A phenylalanine in a loop near the N terminus, flanked by acidic residues, marked the binding site on the target, an addiction module antidote protein from Pseudomonadota. The binder was a nanobody, and both chains were numbered sequentially. All structures and binding outcomes were computed, with none measured experimentally.

Target sequence: MTITKKINVSELPEFDAAEYLNSEEEVAAYLTAVLEENDPALLAAALGDIARSRGMSQIAKDSGITREALYKALRPGSEPRFDTISRVCTALGIRLVAQPMH

Starting nanobody: QVQLVESGGGLVQAGGSLRLSCAASGRTSNIDTTGWFRQAPGKERESVAAILLLIGLAHYADSVKGRFTISRDNSKNTVYLQMNSLKPEDTAVYYCAAKDYRLPSPGGQYHYWGQGTQVTVSS

In silico complex, binder last:
């Protein structure tokens, strides 16, 4: 059988490792590491992965953001408003705090 | 844009060990997740393990827990699958795959795939 680089695998179930952040502590540690990368696109993707694994409808309800706006804000390549980031974090049980850089 | 190359496959006796490597090249800075998958003849491809590259958090299929370990070396853009206590049932072509966080992943799908490496476990 010929092995090719373009295997059609979009139709198969796949792992989403974000679904295995099993505690608020693990979510907070991951988001802290993501924030340290200083990359808004990575942050949007991380929040999107976590929100999908927890239930986008529930996150929308708890954040006060419509589902449609939430999907748009957390799409790949998005740079969401800080208000959106803050509301999503609160819905996930995460409080954002500032620390001095030394 | 990203190329993945698996290596380390081969023939090994039951109870033995192999370590697979997945080397990434190209625009690797956008990769946030790498996983290992396998497909035995006549069976559907199944997920084996995945790792969040930034923090090293790993997850495993139930069938390999305690026997397989996924790890990464971000400085080499390489992810490993250490396979211990191998069984004939582990015989398959093993593929690594990567997710690009800038691309859509509506079903959790992976965007880049390697060519695969054969692992054969004899009894």
């Amino acid at each position: 059988m010929t092995i090719t680089k373009k295997i059609n695998v979009s139709e198969l179930p796949e792992f989403d490792a974000a679904e295995y952040l099993n505690s608020e502590e693990e979510v907070a540690a991951y988001l802290t590491a993501v924030l340290e990368e200083n990359d808004p696109a990575l942050l949007a993707a991380a929040l999107g992965d976590i929100a999908r694994s927890r239930g986008m409808s529930q996150i929308a309800k708890d954040s006060g953001i419509t589902r449609e706006a939430l999907y748009k804000a957390l799409r790949p390549g998005s740079e969401p408003r800080f208000d959106t980031i803050s509301r999503v974090c609160t819905a996930l049980g995460i409080r954002l705090v500032a620390q001095p850089m030394h | 844009q990203v190329q993945l190359v698996e290596s380390g496959g081969g023939l090994v006796q039951a109870g033995g060990s192999l370590r697979l490597s997945c080397a990434a090249s190209g625009r690797t800075s956008n990769i946030d997740t790498t996983g290992w998958f396998r497909q035995a003849p006549g069976k559907e491809r199944e997920s084996v393990a995945a790792i969040l590259l930034l923090i090293g958090l790993a997850h495993y299929a139930d069938s390999v827990k305690g026997r397989f370990t996924i790890s990464r070396d971000n400085s080499k853009n390489t992810v490993y699958l250490q396979m211990n206590s191998l069984k004939p049932e582990d015989t398959a072509v093993y593929y690594c795959a990567a997710k690009d966080y800038r691309l859509p992943s509506p079903g959790g799908q992976y965007h880049y795939w390697g060519q695969g490496t054969q692992v054969t476990v004899s009894s």

Initially, nanobody S47, A50 and H59 surrounded that phenylalanine, target F15. CDR2 leucines lay against the target's helices, while CDR3 Y101 and R102 engaged target D39. Each mutant was compared with the reference, the best design up to that point.

S105P, in CDR3, was predicted to stabilize the complex and became the reference. The serine had only grazed target R52, and the proline kept no steady contact. Elsewhere, nanobody L54 reached target Y30 and nanobody K99 formed a salt bridge with target D49, so proline may have helped by restricting the loop.

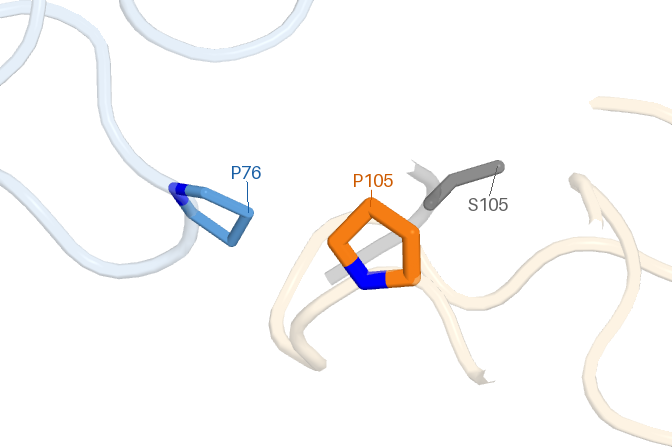
S105P near target P76, with the old side chain gray, the new one orange and target residues blue. These views use one predicted model apiece and draw its polar contacts as dashes; a bond that most other predictions lack is treated as absent in the text.

L54V, L57A and G108R together left predicted stability about unchanged and were not kept. In CDR2, the smaller side chains gave up target Y30, V34, E37 and L21, retaining A33. The CDR3 arginine paired with target E19 and lay against E14, possibly offsetting those losses.

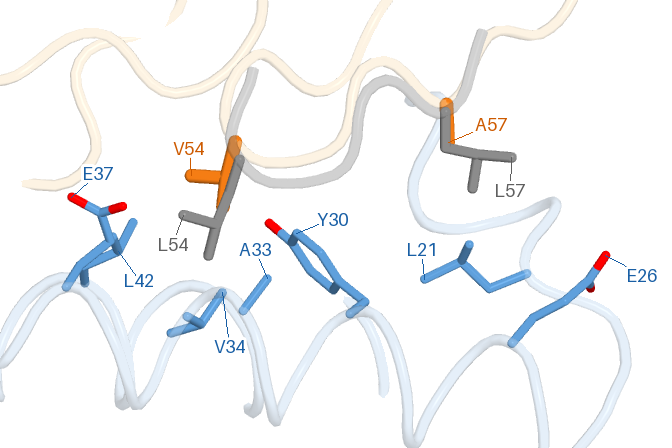
L54V and L57A with target L21, Y30, A33, V34 and E37.

L54I alone was predicted to destabilize the complex. Leucine had covered target Y30, A33, V34 and E37, whereas isoleucine met only A33 and L42. With size and hydrophobicity conserved, the fit of the side chain against the helix was the likely difference.

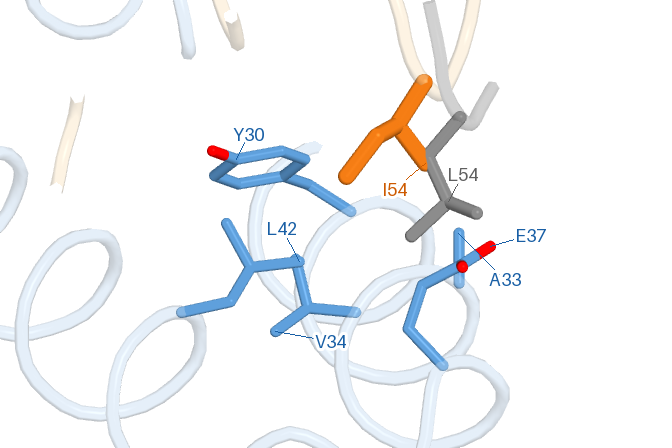
L54I with target Y30, A33, V34, E37 and L42.

A50P with P104E was predicted to stabilize the complex, and both were carried forward. CDR2 position 50 exchanged a faint contact with target F15 for packing on Y20, while the CDR3 glutamate paired with target R75 and rested on P76. The binder shifted, bringing its T33 onto target F15 and its framework F37 and R45 onto target P13. Neither mutation could be credited separately.

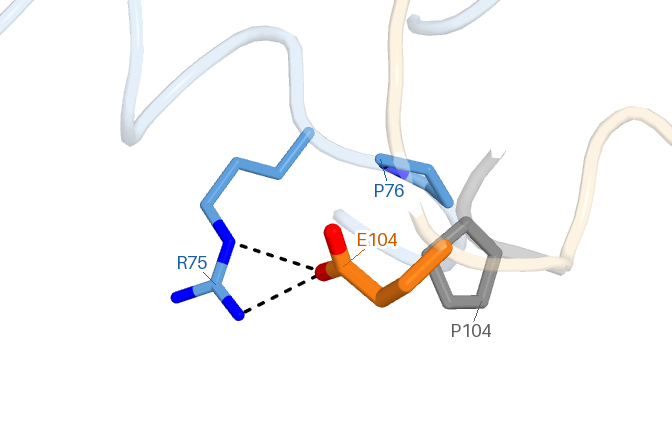
P104E with target R75 and P76.

E104Y made no appreciable difference to predicted stability, and glutamate stayed. Tyrosine preserved the contact with target P76 but lost the salt bridge to R75, suggesting that this charge pair was replaceable.

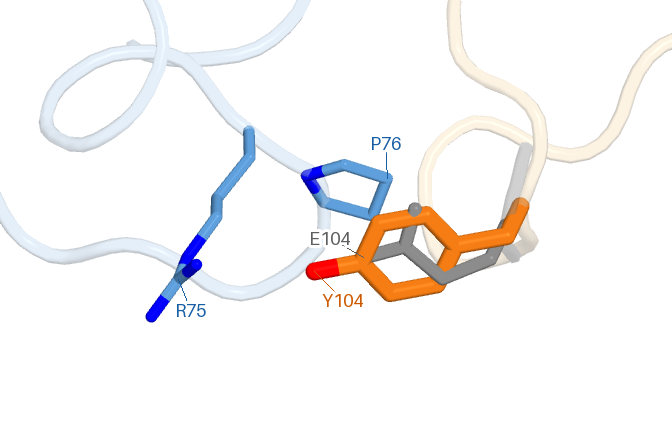
E104Y with target R75 and P76.

Combining D32E, T33L and Y110K was predicted to destabilize the complex greatly. In CDR1, glutamate left the like-charged target D49 to hydrogen-bond with Y30, and leucine added target D16 to its F15 contact. However, the CDR3 lysine lost the tyrosine's hold on target E14 and F15, and in the shifted pose nanobody H59 released target E19. The missing aromatic ring was one plausible cause.

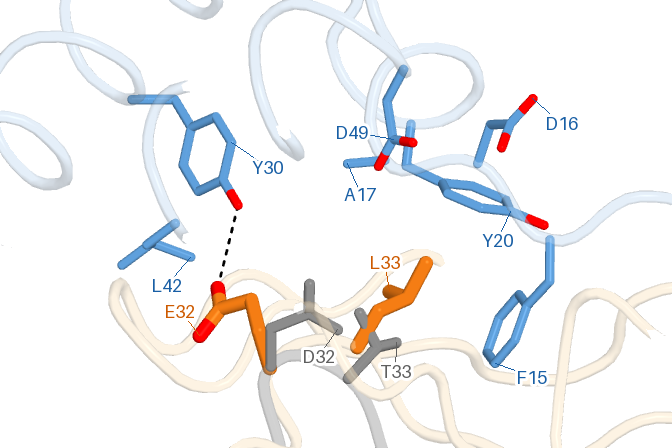
T33L and D32E with target F15, D16, Y30, L42 and D49.

For P50W with R102F, the prediction was strong destabilization. Tryptophan reached target F15 and A17 as well as Y20, while phenylalanine traded the salt bridge with target D39 for contacts with A41 and G77. The binder moved and its L52 lost target F15 and Y20, perhaps crowded out by the tryptophan.

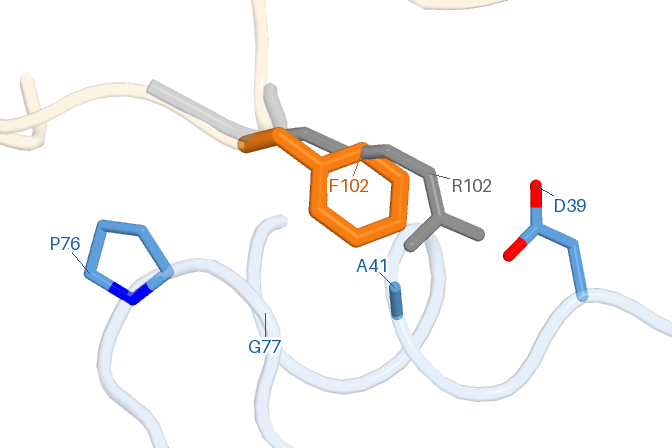
R102F with target D39, A41, P76 and G77.

The mutant carrying A58V, K99Y and E104L was predicted to destabilize the complex markedly. Valine lost a marginal contact with target Y20. Tyrosine and leucine still touched target F15 and P76, respectively, but the salt bridges to D49 and R75 disappeared. Since E104Y had been tolerated, the loss of the lysine was the stronger suspect.

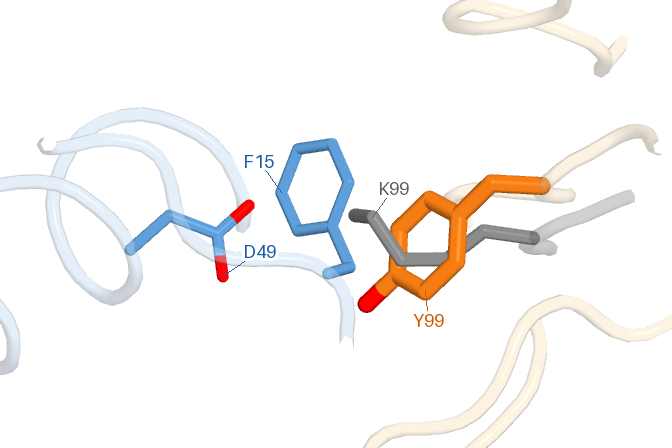
K99Y with target F15 and D49.

K99A, G107S and Y110D, all in CDR3, were predicted to destabilize the complex severely, and no reliable binding mode emerged. The glycine had merely brushed target D49 and R52, but the lysine and tyrosine had both lain against F15. Removing a positive charge and adding a negative one probably also suited this acidic surface poorly.

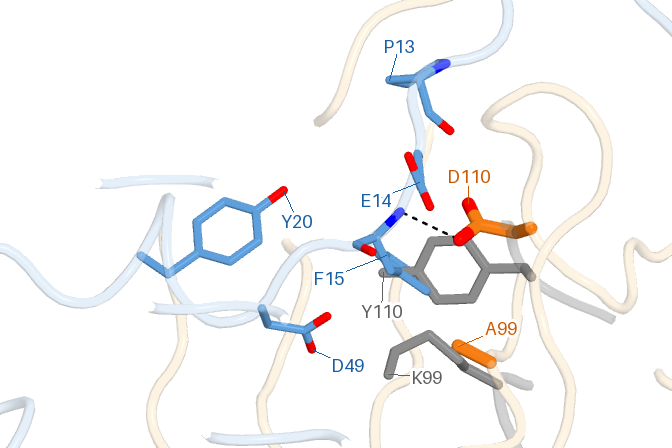
Y110D and K99A with target E14, F15 and D49.

The single mutation L54D was likewise predicted to destabilize the complex severely, leaving its placement uncertain. Aspartate would put a charge against target Y30, A33 and V34, where leucine had supplied a nonpolar surface, and would probably be repelled by E37.

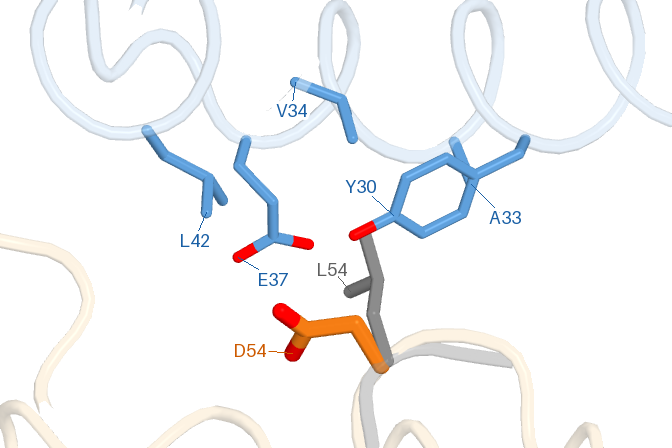
L54D laid onto the reference pose, with target Y30, A33, V34 and E37.

L57R, A58P and L103K were together predicted to stabilize the complex, giving a new reference. Arginine kept the leucine's contact with target Y20, hydrogen-bonded to its backbone and formed a salt bridge with target E26. Positions 58 and 103 remained at the fringes of target Y20 and P76. The contacts pointed to the arginine, although it was not tested alone.

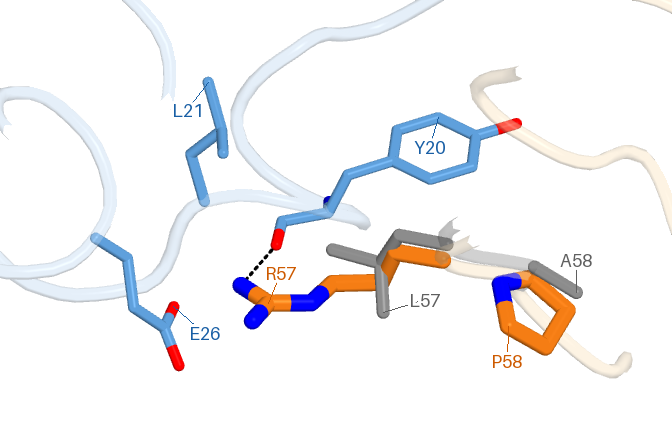
L57R and A58P with target Y20, L21 and E26.

P50A and R57L, both reversions, combined with P106G were predicted to destabilize the complex substantially. Alanine met target F15 and Y20, and leucine met Y20 and L21, but the arginine's polar bonds were gone. Glycine lost the proline's contact with target P76 and may have loosened CDR3. As the pose changed, nanobody T33 and L52 left target F15.

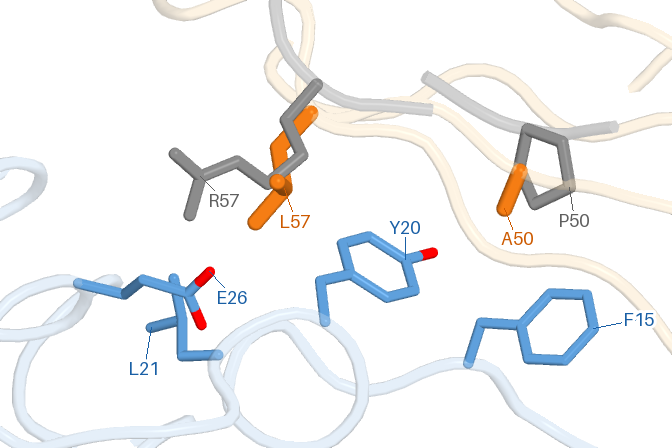
R57L and P50A with target F15, Y20, L21 and E26.

With Y101T, P106A and G108E, the complex was predicted to be greatly destabilized, and the binder could not be placed reliably. The tyrosine had hydrogen-bonded to target D39 and covered A41, L42 and A45, a span too wide for threonine. The proline had rested on target P76, and the glycine had made a backbone hydrogen bond with target F15, so any of the changes could have contributed.

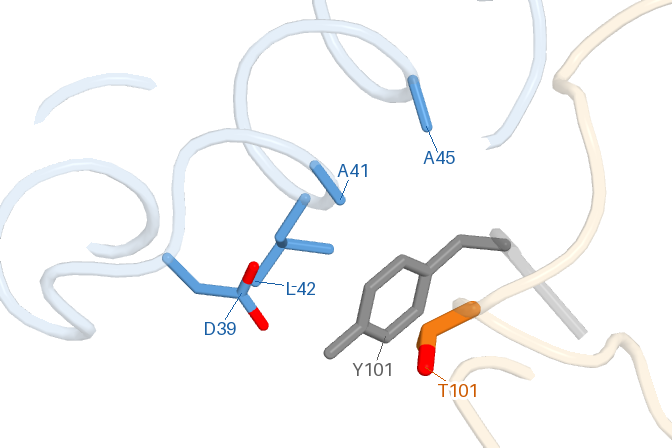
Y101T laid onto the reference pose, with target D39, A41, L42 and A45.

Predicted stability was essentially unaffected by P58L, R102T and Y110F, which were not retained. Leucine made no lasting contact, and threonine gave up the salt bridge to target D39. Phenylalanine packed against target E14 and F15 as tyrosine had, suggesting that the ring mattered more than its hydroxyl.

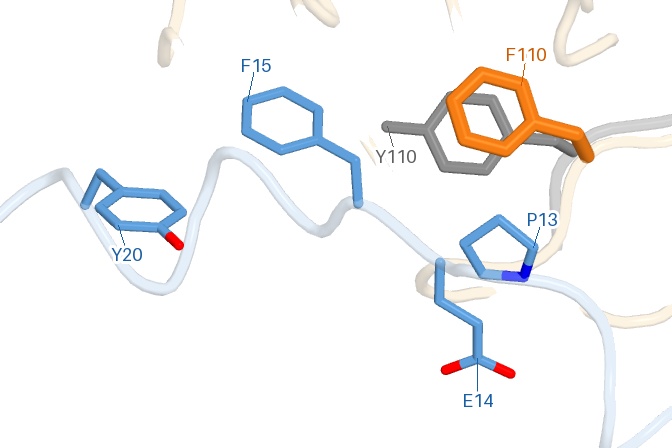
Y110F with target P13, E14, F15 and Y20.

D32Y was predicted to destabilize the complex. It removed a like charge beside target D49, hydrogen-bonded to that residue and packed against target L42 and A45. Yet nanobody T33 and L52 lost target F15, which met framework F37 and S47 instead. This rearrangement may have outweighed the local gains.

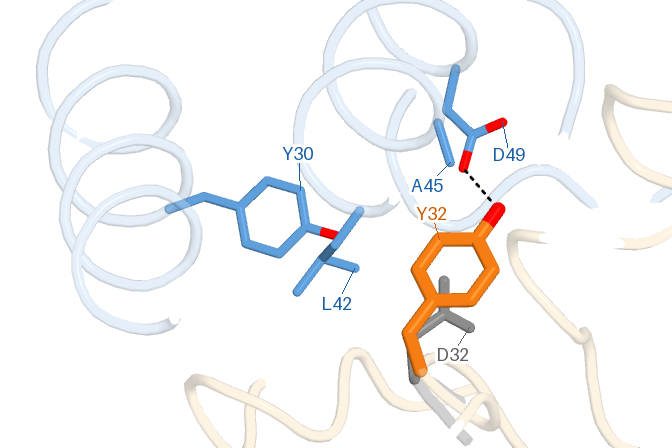
D32Y with target Y30, L42, A45 and D49.

T33S with L54V was predicted to be neutral, and the reference stood. Serine still touched target F15, and valine kept target Y30, A33 and V34, losing only E37. The contacts did not fully explain why valine was tolerated in combinations when isoleucine alone was not.

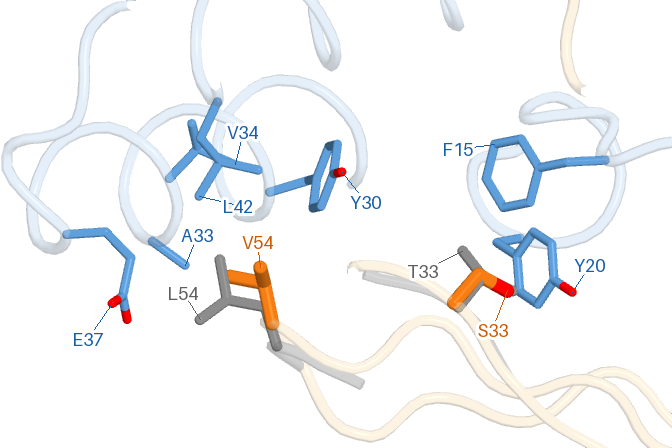
L54V and T33S with target F15, Y30, A33, V34 and E37.

L52K, R102G and G108S were predicted to destabilize the complex severely, with no dependable pose. The leucine had sat among target F15, Y20 and Y30, an aromatic cluster likely to disfavor a buried charge. The other mutations removed the partner of target D39 and altered the residue bonded to the F15 backbone, so the cause was not isolated.

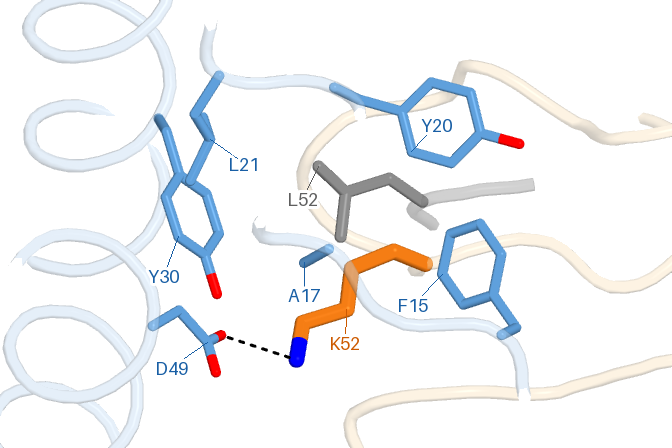
L52K with target F15, Y20 and Y30.

A large predicted destabilization also followed L54I, P58F and Y101L, for which no convincing pose was found. Isoleucine had already been unfavorable alone, phenylalanine added bulk near target Y20, and leucine lacked the hydroxyl with which tyrosine could bond to target D39.

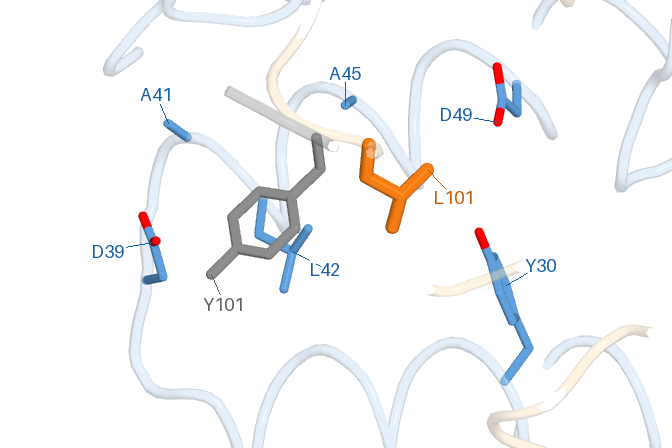
Y101L with target D39, A41, L42 and A45.

The best design overall carried A50P, L57R, A58P, L103K, P104E and S105P. Its interface was modelled with confidence, and its complex was predicted to be far more stable than the starting one.

Final nanobody: QVQLVESGGGLVQAGGSLRLSCAASGRTSNIDTTGWFRQAPGKERESVAPILLLIGRPHYADSVKGRFTISRDNSKNTVYLQMNSLKPEDTAVYYCAAKDYRKEPPGGQYHYWGQGTQVTVSS

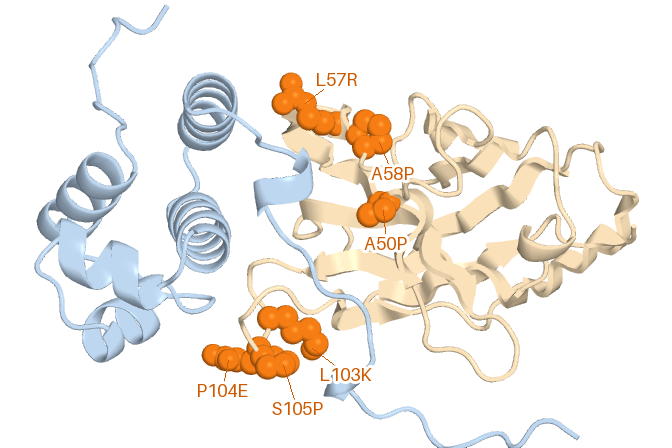
The final complex, with the target pale blue, the binder pale orange and side chains that differ from the start as orange spheres.

The predictions favored a binder that enclosed target F15 and covered the neighboring helices with well-fitted nonpolar side chains. On the nanobody, this meant leucine at 52 among target F15, Y20 and Y30, leucine or possibly valine at 54, an aromatic ring at 110, and tyrosine at 101 spanning target D39 to A45. Around this core, the favored designs paired nanobody K99 with target D49 and nanobody R57 with target E26, and kept proline at 105. Salt bridges from positions 102 and 104 appeared replaceable. Several of these preferences were inferred from combined mutations. The predictions disfavored aspartate or isoleucine at 54, designs with a charge at 52 or 110, and bulky residues at 32 or 50 that gained local contacts while disturbing the packing around target F15.